Target, a bacterial leucine-rich repeat domain-containing protein: MRLPQKNERWQELTIHQEVQDETSPGWIRLLELVDEAAADGREVFEPLTNMPPEHSIQIVTLPPSISKLKQVKRLVLYGSSLVRIPPEIGDMTSLKDFSPYTSYRLHWFPYEIRRCKNLRSSVVSTRAIYGNYKFRPPFPALPQHSTLLRPKTCSMCDREFSEAPLQRWTSRRMGSDIVPLLIHACSDECLDSIKDAPDGYVKRPHRGGPGLQQPPPLR

Starting nanobody (VHH): QVQLVETGGGLVQPGGSLKLSCAASGSSFSEYTMGWYRQAPGKQRELVATMTSVGLIKSEDSVKGRFTISRDNAKNTVYLQMNSLKPEDTAVYYCNAAIFLDPDANYWGQGTQVTVSS

Predicted structure:
């Protein structure tokens, strides 16, 4: 089992802070693969199977240039070392199948993934995601104002940030799982427009942390 | 808007079989992830099986090999074939229809009772 018994380590759970080494051979190769996929218009993008394992383990996020992948219908990230999916995944408007299965360091997804209106298939590692129904791990605490993991634009209104964004968690159904989504909002008005999470999850956008009371899970 | 109506529940002996049906009203059935969930008295609702619009199936370990989800998009219907029923399968079974990441497209039926008892 990748997670130990649900116990003391969850009291101090934090979001992965790894910064992508953009000089690494894996990253440089990934940038080339994204550009190639954008240029040839391919429908299936499997970047990690096209590089040696010693390079793929260097990759902890995807580049913003995935926004160019307008014709990709299937994104395959099996067994990755990823800790983040960037908000630009929401610009992959043809995405139908999102397959990060066995990517055990992916605990949450950007709120912008909801912009993938054609998404119809996904396999996530349930035990890896925050708040999952099987083990009910906590959501890590979000700081009042965070400069880390900052996208350029508001998750809700897509305007560029002039001030530090408000970070909040919510939860949404993605296939047979209910997954945590990270929101970056420019204002309380944008936060107020976010609809309630499904039954069995904290209803309103929240900051997580050890004091958060999660309702009994419903799936 | 979607309405879901479950049928096929009932009383059955251990080792028996039942087939549940869930008829969905409305267009766009072929786009929905369809699911069967169950809730026994005093327990939390749990997943039994789901099938995405492209045919990807996920089932709980306790029912694998015994229960089979299927769908007929032409009839707007999802089924749950339940074989080798055990007393612990006794519950209200609910049909669910949802679109990925869409909080407004998540619908539940009223449920159908399945009772496994000698």
């Amino acid at each position: 089992m990748r997670l130990p018994q649900k116990n003391e380590r969850w009291q101090e759970l934090t979001i992965h802070q790894e910064v992508q080494d953009e000089t690494s051979p894996g990253w440089i190769r990934l940038l080339e693969l994204v550009d190639e996929a954008a240029a040839d218009g391919r429908e299936v993008f499997e970047p990690l199977t096209n590089m040696p394992p010693e390079h793929s383990i260097q990759i902890v996020t995807l580049p913003p240039s995935i926004s160019k992948l307008k014709q990709v219908k299937r994104l395959v990230l099996y067994g990755s070392s990823l800790v983040r999916i960037p908000p630009e995944i929401g610009d992959m408007t043809s995405l139908k199948d999102f397959s990060p299965y066995t990517s055990y360091r992916l605990h949450w997804f950007p709120y912008e993934i909801r912009r993938c209106k054609n998404l119809r298939s996904s396999v996530v590692s349930t035990r890896a995601i925050y708040g999952n129904y099987k083990f009910r791990p906590p959501f890590p605490a979000l700081p009042q104002h965070s400069t880390l993991l900052r996208p350029k634009t508001c998750s809700m209104c897509d305007r560029e940030f002039s001030e530090a964004p408000l970070q909040r968690w919510t939860s949404r159904r993605m296939g047979s799982d209910i997954v945590p989504l990270l929101i970056h909002a420019c204002s309380d008005e944008c936060l107020d427009s976010i609809k309630d999470a499904p039954d069995g999850y904290v209803k309103r956008p929240h900051r997580g942390g050890p004091g958060l009371q999660q309702p009994p899970p419903l799936r | 808007q979607v309405q879901l109506v479950e049928t096929g529940g009932g009383l059955v002996q251990p080792g028996g079989s039942l087939k549940l049906s869930c008829a969905a009203s409305g267009s766009s059935f072929s786009e929905y992830t369809m699911g069967w969930y169950r809730q026994a008295p005093g327990k939390q609702r749990e997943l039994v099986a789901t099938m995405t619009s492209v045919g990807l199936i996920k089932s709980e370990d306790s029912v694998k090999g015994r229960f089979t989800i299927s769908r007929d998009n032409a009839k707007n219907t999802v089924y749950l074939q339940m074989n080798s029923l055990k007393p612990e399968d006794t519950a209200v079974y609910y049909c669910n229809a949802a679109i990925f990441l869409d909080p407004d497209a998540n619908y539940w039926g009223q449920g159908t009772q399945v009772t496994v008892s000698s």

The site on the target included helix residues I113 and R114, the stretches L119–V123 and R172–S176, and loop residues such as K195, D199 and P216–R219. Numbering runs sequentially along each chain, not by an antibody scheme. All structures and binding effects here were computed, and none was measured. Each mutant was compared with the parent sequence, the best design up to that point.

## Mutant 1: position 53

The first substitution was S to V at position 53, in CDR2, where the serine grazed target R120. It was predicted to be very harmful, leaving no reliable pose. Valine's branched side chain may have been hard to accommodate in this loop.

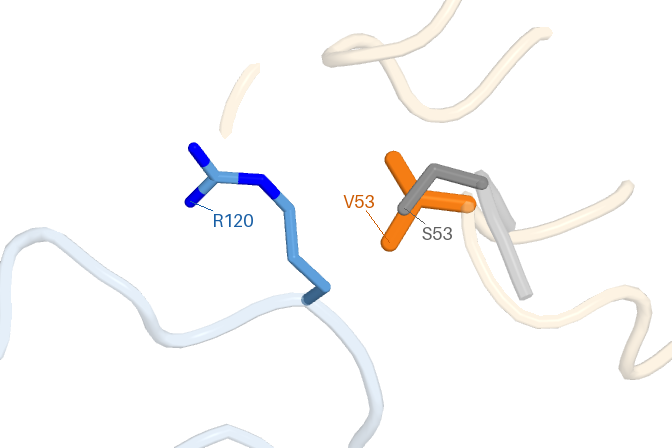
S to V at position 53 on the parent's pose near target R120, with the old side chain gray, the new one orange and target residues blue. Throughout, dashed lines are the polar contacts of just the one model drawn; only those that persist from model to model count as bonds in the text.

## Mutant 2: position 54

V to D at position 54 replaced a CDR2 residue lying lightly against target K96, R120 and S121. The modelled interface deteriorated sharply, and the nanobody could not be placed with confidence. The contacts did not explain this, since an acid might have suited those basic neighbours.

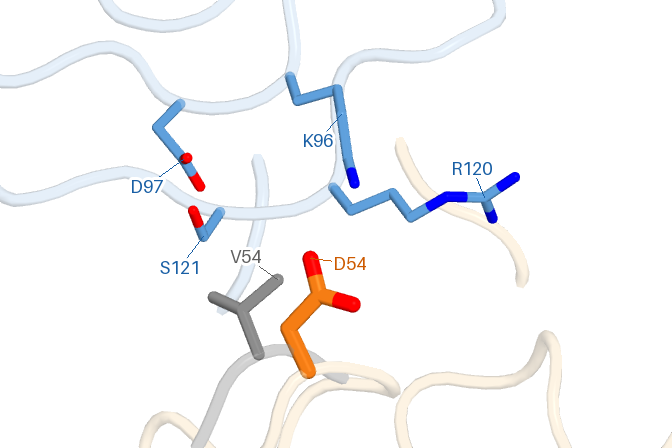
V to D at position 54, with target K96, D97, R120 and S121.

## Mutant 3: positions 31, 100 and 101

This mutant combined E to I at position 31, F to R at position 100 and L to Y at position 101. In CDR1, E31 had formed a salt bridge with target R120. In CDR3, F100 had rested on target L119–S122, M174 and G175, while L101 lay against I113, R114 and M174 and made a backbone-to-backbone hydrogen bond with R173.

The combination was predicted to be very harmful, with no dependable pose. Losing a charge pair and disturbing hydrophobic packing were both plausible causes.

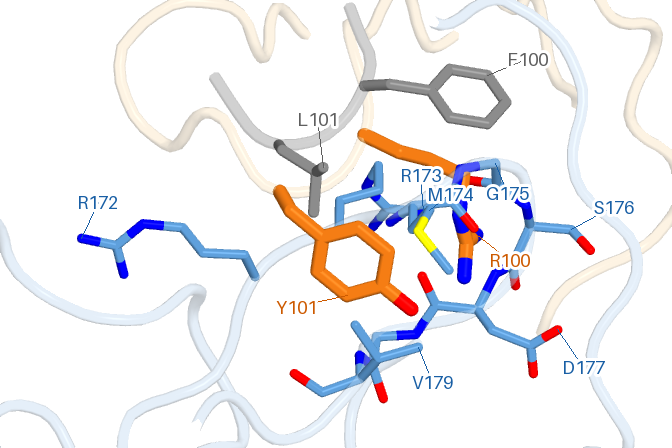
F to R at position 100 and L to Y at position 101 on the parent's pose, with target R172–V179.

## Mutant 4: position 50

T to F at position 50 altered a CDR2 residue that sat against target S176. The modelled interface deteriorated severely and the pose became uncertain. An aromatic ring was probably too large for the space.

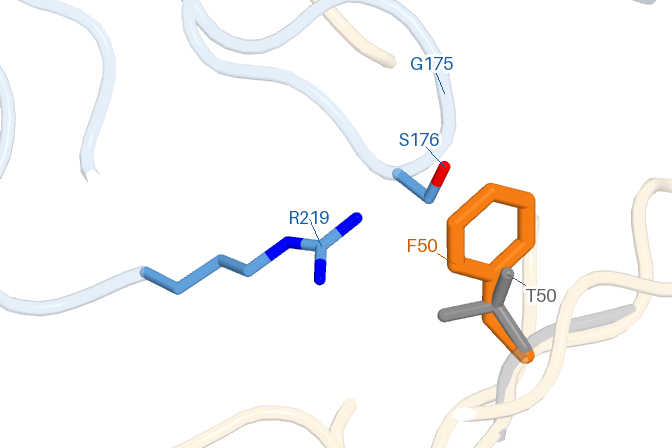
T to F at position 50 on the parent's pose, with target G175, S176 and R219.

## Mutant 5: position 106

In CDR3, N to D at position 106 changed a residue that only brushed target R173. The substitution was predicted to be helpful, and this mutant became the parent sequence. D106 packed against R173 and formed a salt bridge with it, although binder D104 lost its packing on target K195. Adding a complementary charge with almost no change in shape likely accounted for the gain.

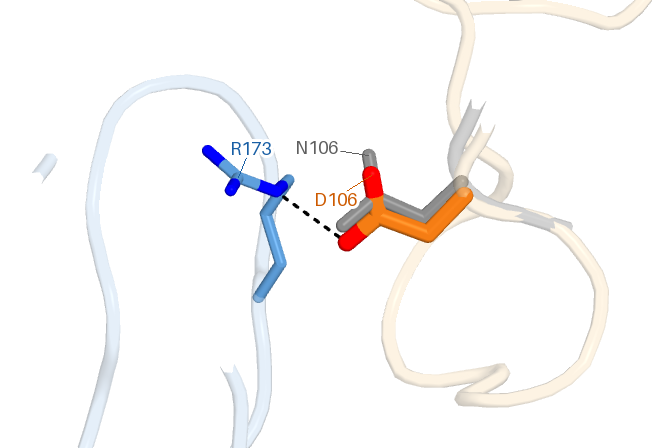
N to D at position 106, with target R173.

## Mutant 6: positions 53 and 106

S to T at position 53, at the edge of target R120, came with D to N at position 106, the salt-bridge partner of target R173. The pair was predicted to be very harmful and gave no trustworthy pose. This mutant differed from the starting design only by T53, which pointed to the threonine. Like valine, it branches close to the backbone.

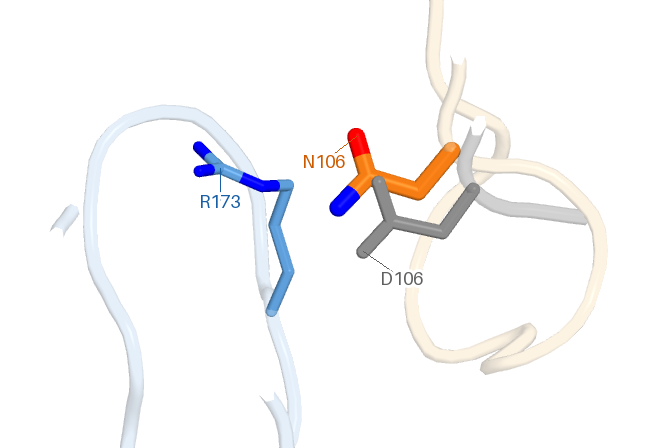
D to N at position 106, with target R173.

## Mutant 7: position 101

L to Q at position 101 replaced the leucine nestled against target I113, R114 and M174. The modelled interface deteriorated drastically, with no settled pose. A polar amide was probably a poor match for this largely hydrophobic patch.

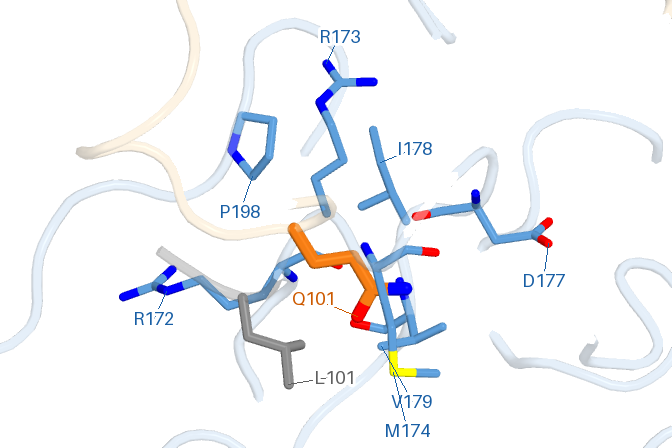
L to Q at position 101 on the parent's pose, with target R172–M174, D177–V179 and P198.

## Mutant 8: positions 56 and 105

L to F at position 56 was paired with A to E at position 105. The leucine, in CDR2, had skimmed target S121–V123, and the alanine, in CDR3, had no steady contact. Together they were predicted to be very harmful, and no convincing pose emerged. Either the ring's bulk or the added charge could have been responsible.

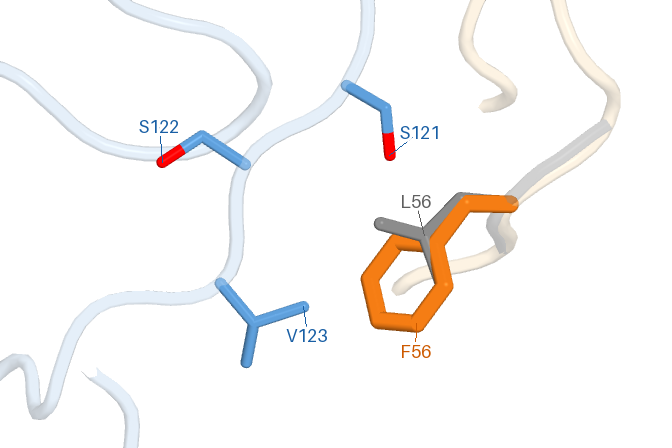
L to F at position 56 on the parent's pose, with target S121–V123.

## Mutant 9: positions 31, 54 and 106

Here the substitutions were E to P at position 31, V to M at position 54 and D to M at position 106. Binder E31 and D106 had formed salt bridges with target R120 and R173 respectively, and V54 had grazed K96, R120 and S121. The modelled interface deteriorated greatly, leaving the placement uncertain. Removing both acids was a plausible cause, though no substitution was isolated.

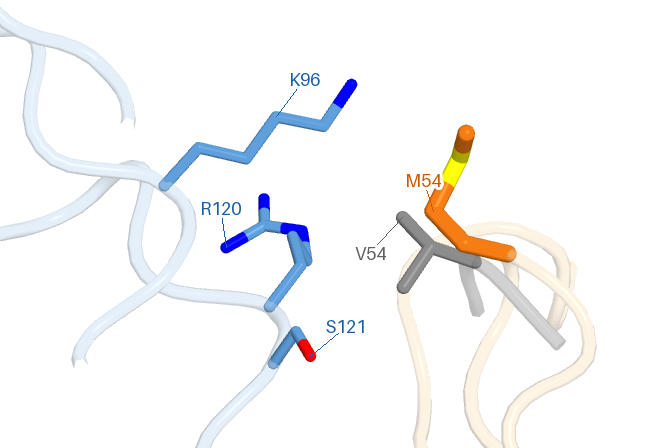
V to M at position 54 on the parent's pose, with target K96, R120 and S121.

## Mutant 10: positions 52 and 99

T to L at position 52, in CDR2, accompanied I to E at position 99, in CDR3. The old residues had made only glancing contact with target R120 and R173 respectively. This mutant was predicted to be harmful.

L52 packed on target G175, while E99 remained at the fringe of R173. Binder R45 gained a salt bridge to target D199 and binder T50 a hydrogen bond to S176, but D106 lost its packing on R173. Extra contacts did not guarantee a better prediction.

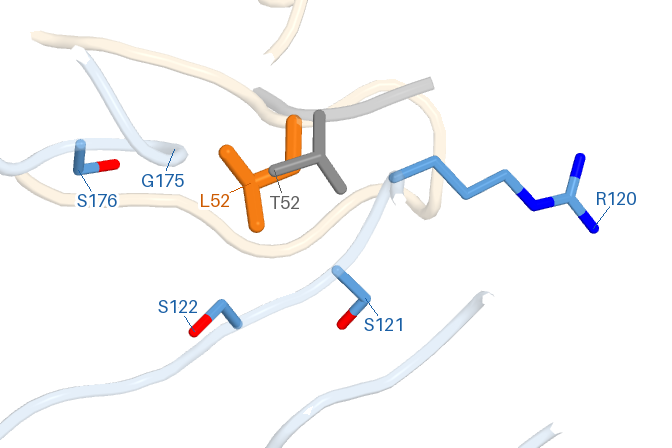
T to L at position 52, with target R120–S122, G175 and S176.

## Mutant 11: positions 34 and 56

M to L at position 34 changed a CDR1 residue with no steady target contact, and L to M at position 56 changed one that skimmed target S121–V123. The modelled interface improved, and both were carried into the parent sequence. M56 packed on target V123, perhaps because its flexible, unbranched chain could follow the strand. L34 still made no steady contact, but an indirect contribution could not be excluded.

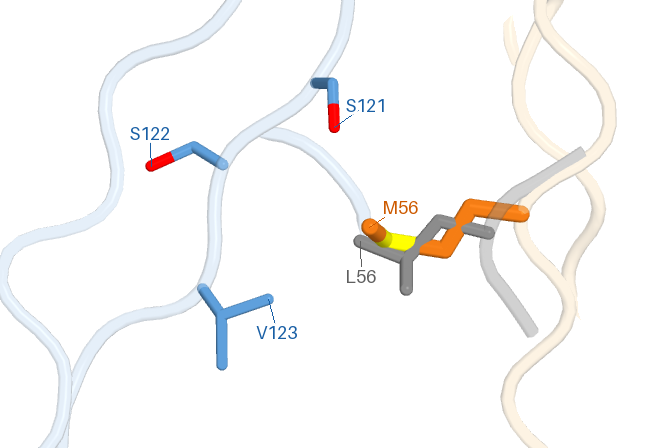
L to M at position 56, with target S121–V123.

## Mutant 12: position 58

K to N at position 58 replaced a CDR2 lysine that hydrogen-bonded to target S176 and lay near the like charge of R219. The substitution was predicted to be harmless but no better, so the parent sequence stayed. N58 kept the hydrogen bond and packed on S176. Any repulsion from R219 had apparently cost little.

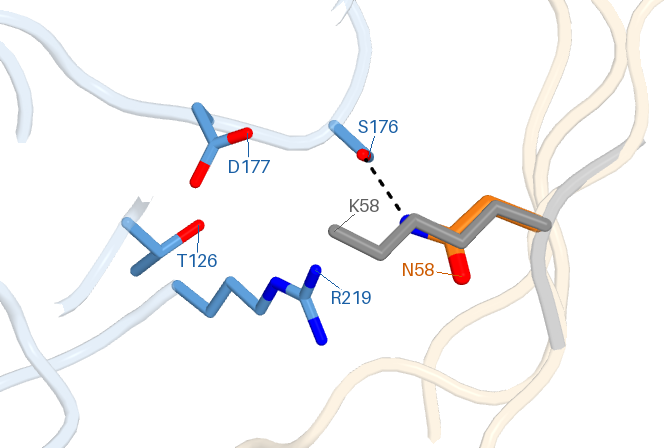
K to N at position 58, with target T126, S176, D177 and R219.

## Mutant 13: positions 103 and 106

P to V at position 103 was combined with D to S at position 106. The CDR3 proline had rested on target R172 and K195, and the aspartate had paired with R173. The modelled interface deteriorated badly, with no credible pose. A looser loop, the missing salt bridge or both may have been to blame.

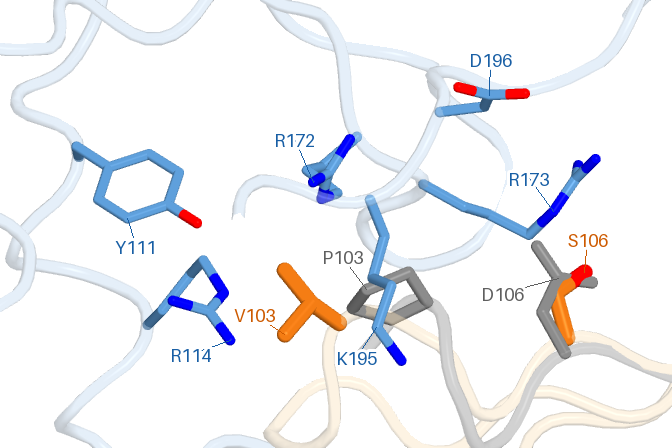
P to V at position 103 and D to S at position 106 on the parent's pose, with target Y111, R114, R172, R173, K195 and D196.

## Mutant 14: positions 53, 56 and 106

This mutant carried S to T at position 53, M to I at position 56 and D to N at position 106. The old residues had touched target R120 lightly, packed on V123 and paired with R173, respectively. The set was predicted to be very harmful, without a reliable pose. It repeated the substitutions of mutant 6, so it revealed little about I56.

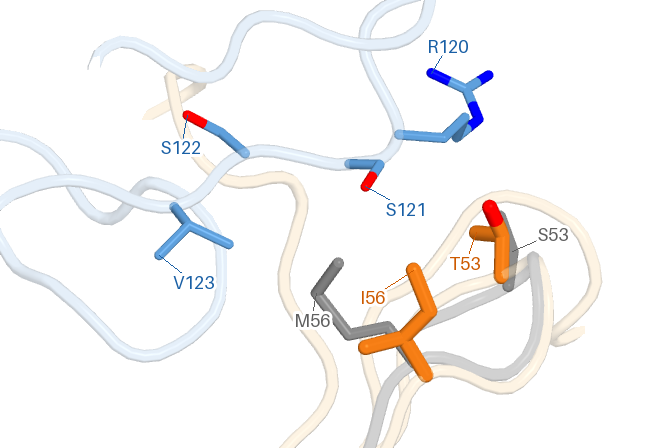
S to T at position 53 and M to I at position 56 on the parent's pose, with target R120–V123.

## Mutant 15: positions 50, 58 and 98

T to I at position 50 and K to N at position 58 came with A to F at position 98, in CDR3. In the parent sequence, T50 had brushed target S176, K58 had hydrogen-bonded to it, and A98 had grazed R173. The modelled interface improved, and all three substitutions were kept.

I50 packed on target S176, N58 hydrogen-bonded to S176 and R219, and F98 lay against R173. Elsewhere in the binder, N96 gained a hydrogen bond to R173, I99 packed on R120, and R45 left the like charge of R173 and paired with D199. Since N58 alone had changed little, the gain probably involved I50, F98 or both.

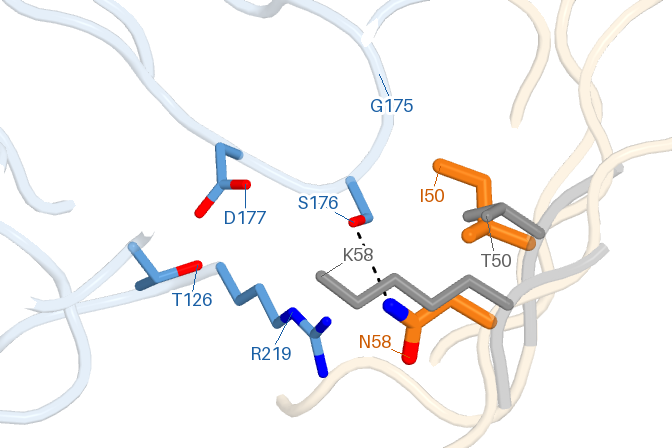
T to I at position 50 and K to N at position 58, with target T126, G175–D177 and R219.

## Mutant 16: position 98

F to R at position 98 replaced the ring lying against target R173. It was predicted to be very harmful, and no dependable pose remained. An aromatic face can interact favorably with arginine's positive charge, whereas another arginine likely repelled it.

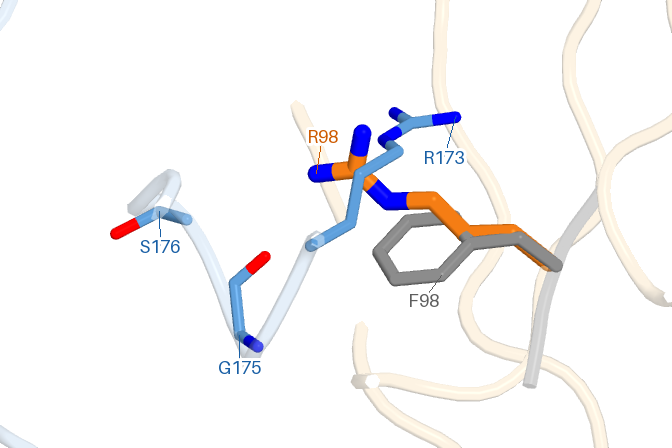
F to R at position 98 on the parent's pose, with target R173, G175 and S176.

## Mutant 17: position 58

N to K at position 58 restored lysine in place of the residue hydrogen-bonded to target S176 and R219. The modelled interface was essentially unchanged, and the parent sequence kept N58. K58 lost those bonds and sat near the like charges of target K134 and R219, but binder E60 gained a salt bridge to R219, which may have compensated.

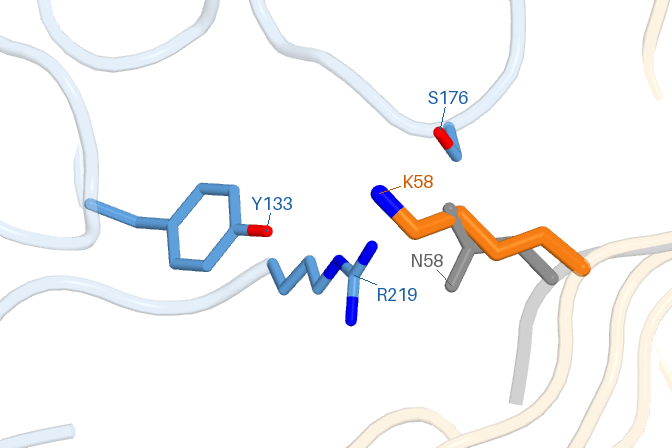
N to K at position 58, with target Y133, S176 and R219.

## Mutant 18: position 103

P to N at position 103 replaced the proline resting on target R172 and K195. The substitution was predicted to be harmful. N103 kept the R172 contact and hydrogen-bonded to the backbone of target D196, while binder L101 gained packing on R172 and E60 paired with R219. These gains apparently did not offset losing proline's rigidity or its packing on K195.

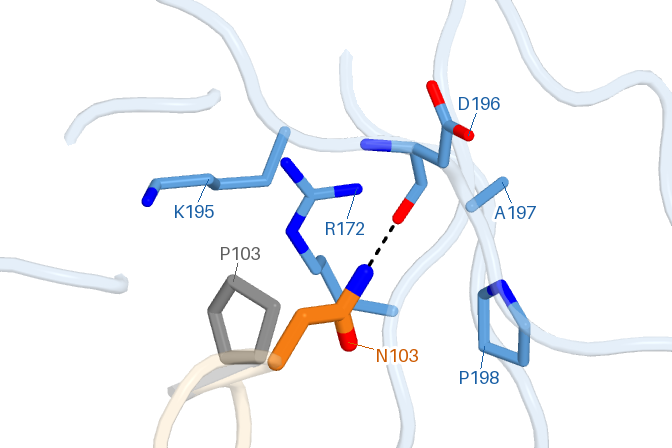
P to N at position 103, with target R172 and K195–P198.

## What the target favored

The best design was mutant 15, which carried L34, I50, M56, N58, F98 and D106. Its modelled interface was confident and greatly improved over the start.

Final nanobody: QVQLVETGGGLVQPGGSLKLSCAASGSSFSEYTLGWYRQAPGKQRELVAIMTSVGMINSEDSVKGRFTISRDNAKNTVYLQMNSLKPEDTAVYYCNAFIFLDPDADYWGQGTQVTVSS

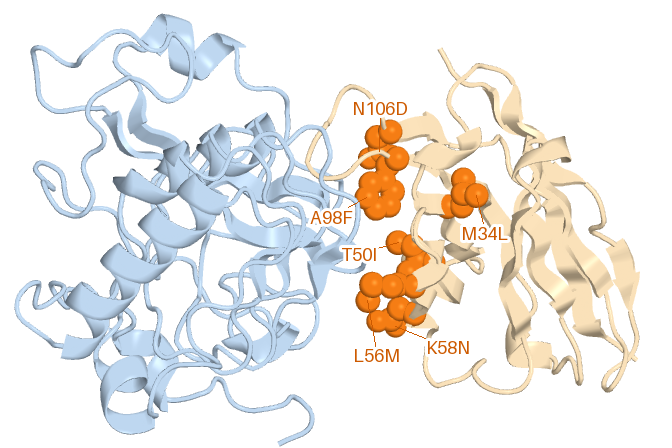
The final complex, with the target pale blue, the binder pale orange and side chains that differ from the start as orange spheres.

The predictions favored acids facing the target's basic residues: binder E31 at R120, D104 at K195 and, best supported, D106 at R173. Target R173 was a hub, also meeting binder F98 and hydrogen-bonding to Y37, N96 and the backbone of L101.

They also favored hydrophobic packing, with binder F100 between target L119–S121 and M174–G175, L101 against I113, R114 and M174, and a rigid P103 against R172 and K195. In CDR2, the best design kept a small S53, with a medium-sized I50 on target S176 and a flexible M56 along the S121–V123 strand. Position 58 accepted either lysine or asparagine. Framework residues Q44, R45 and L47 met target L218 and R219, and R45 paired with D199.

In the binder, the predictions argued against an aromatic ring at 50, valine or threonine at 53, aspartate at 54, arginine at 98, glutamine at 101 and loss of the proline at 103.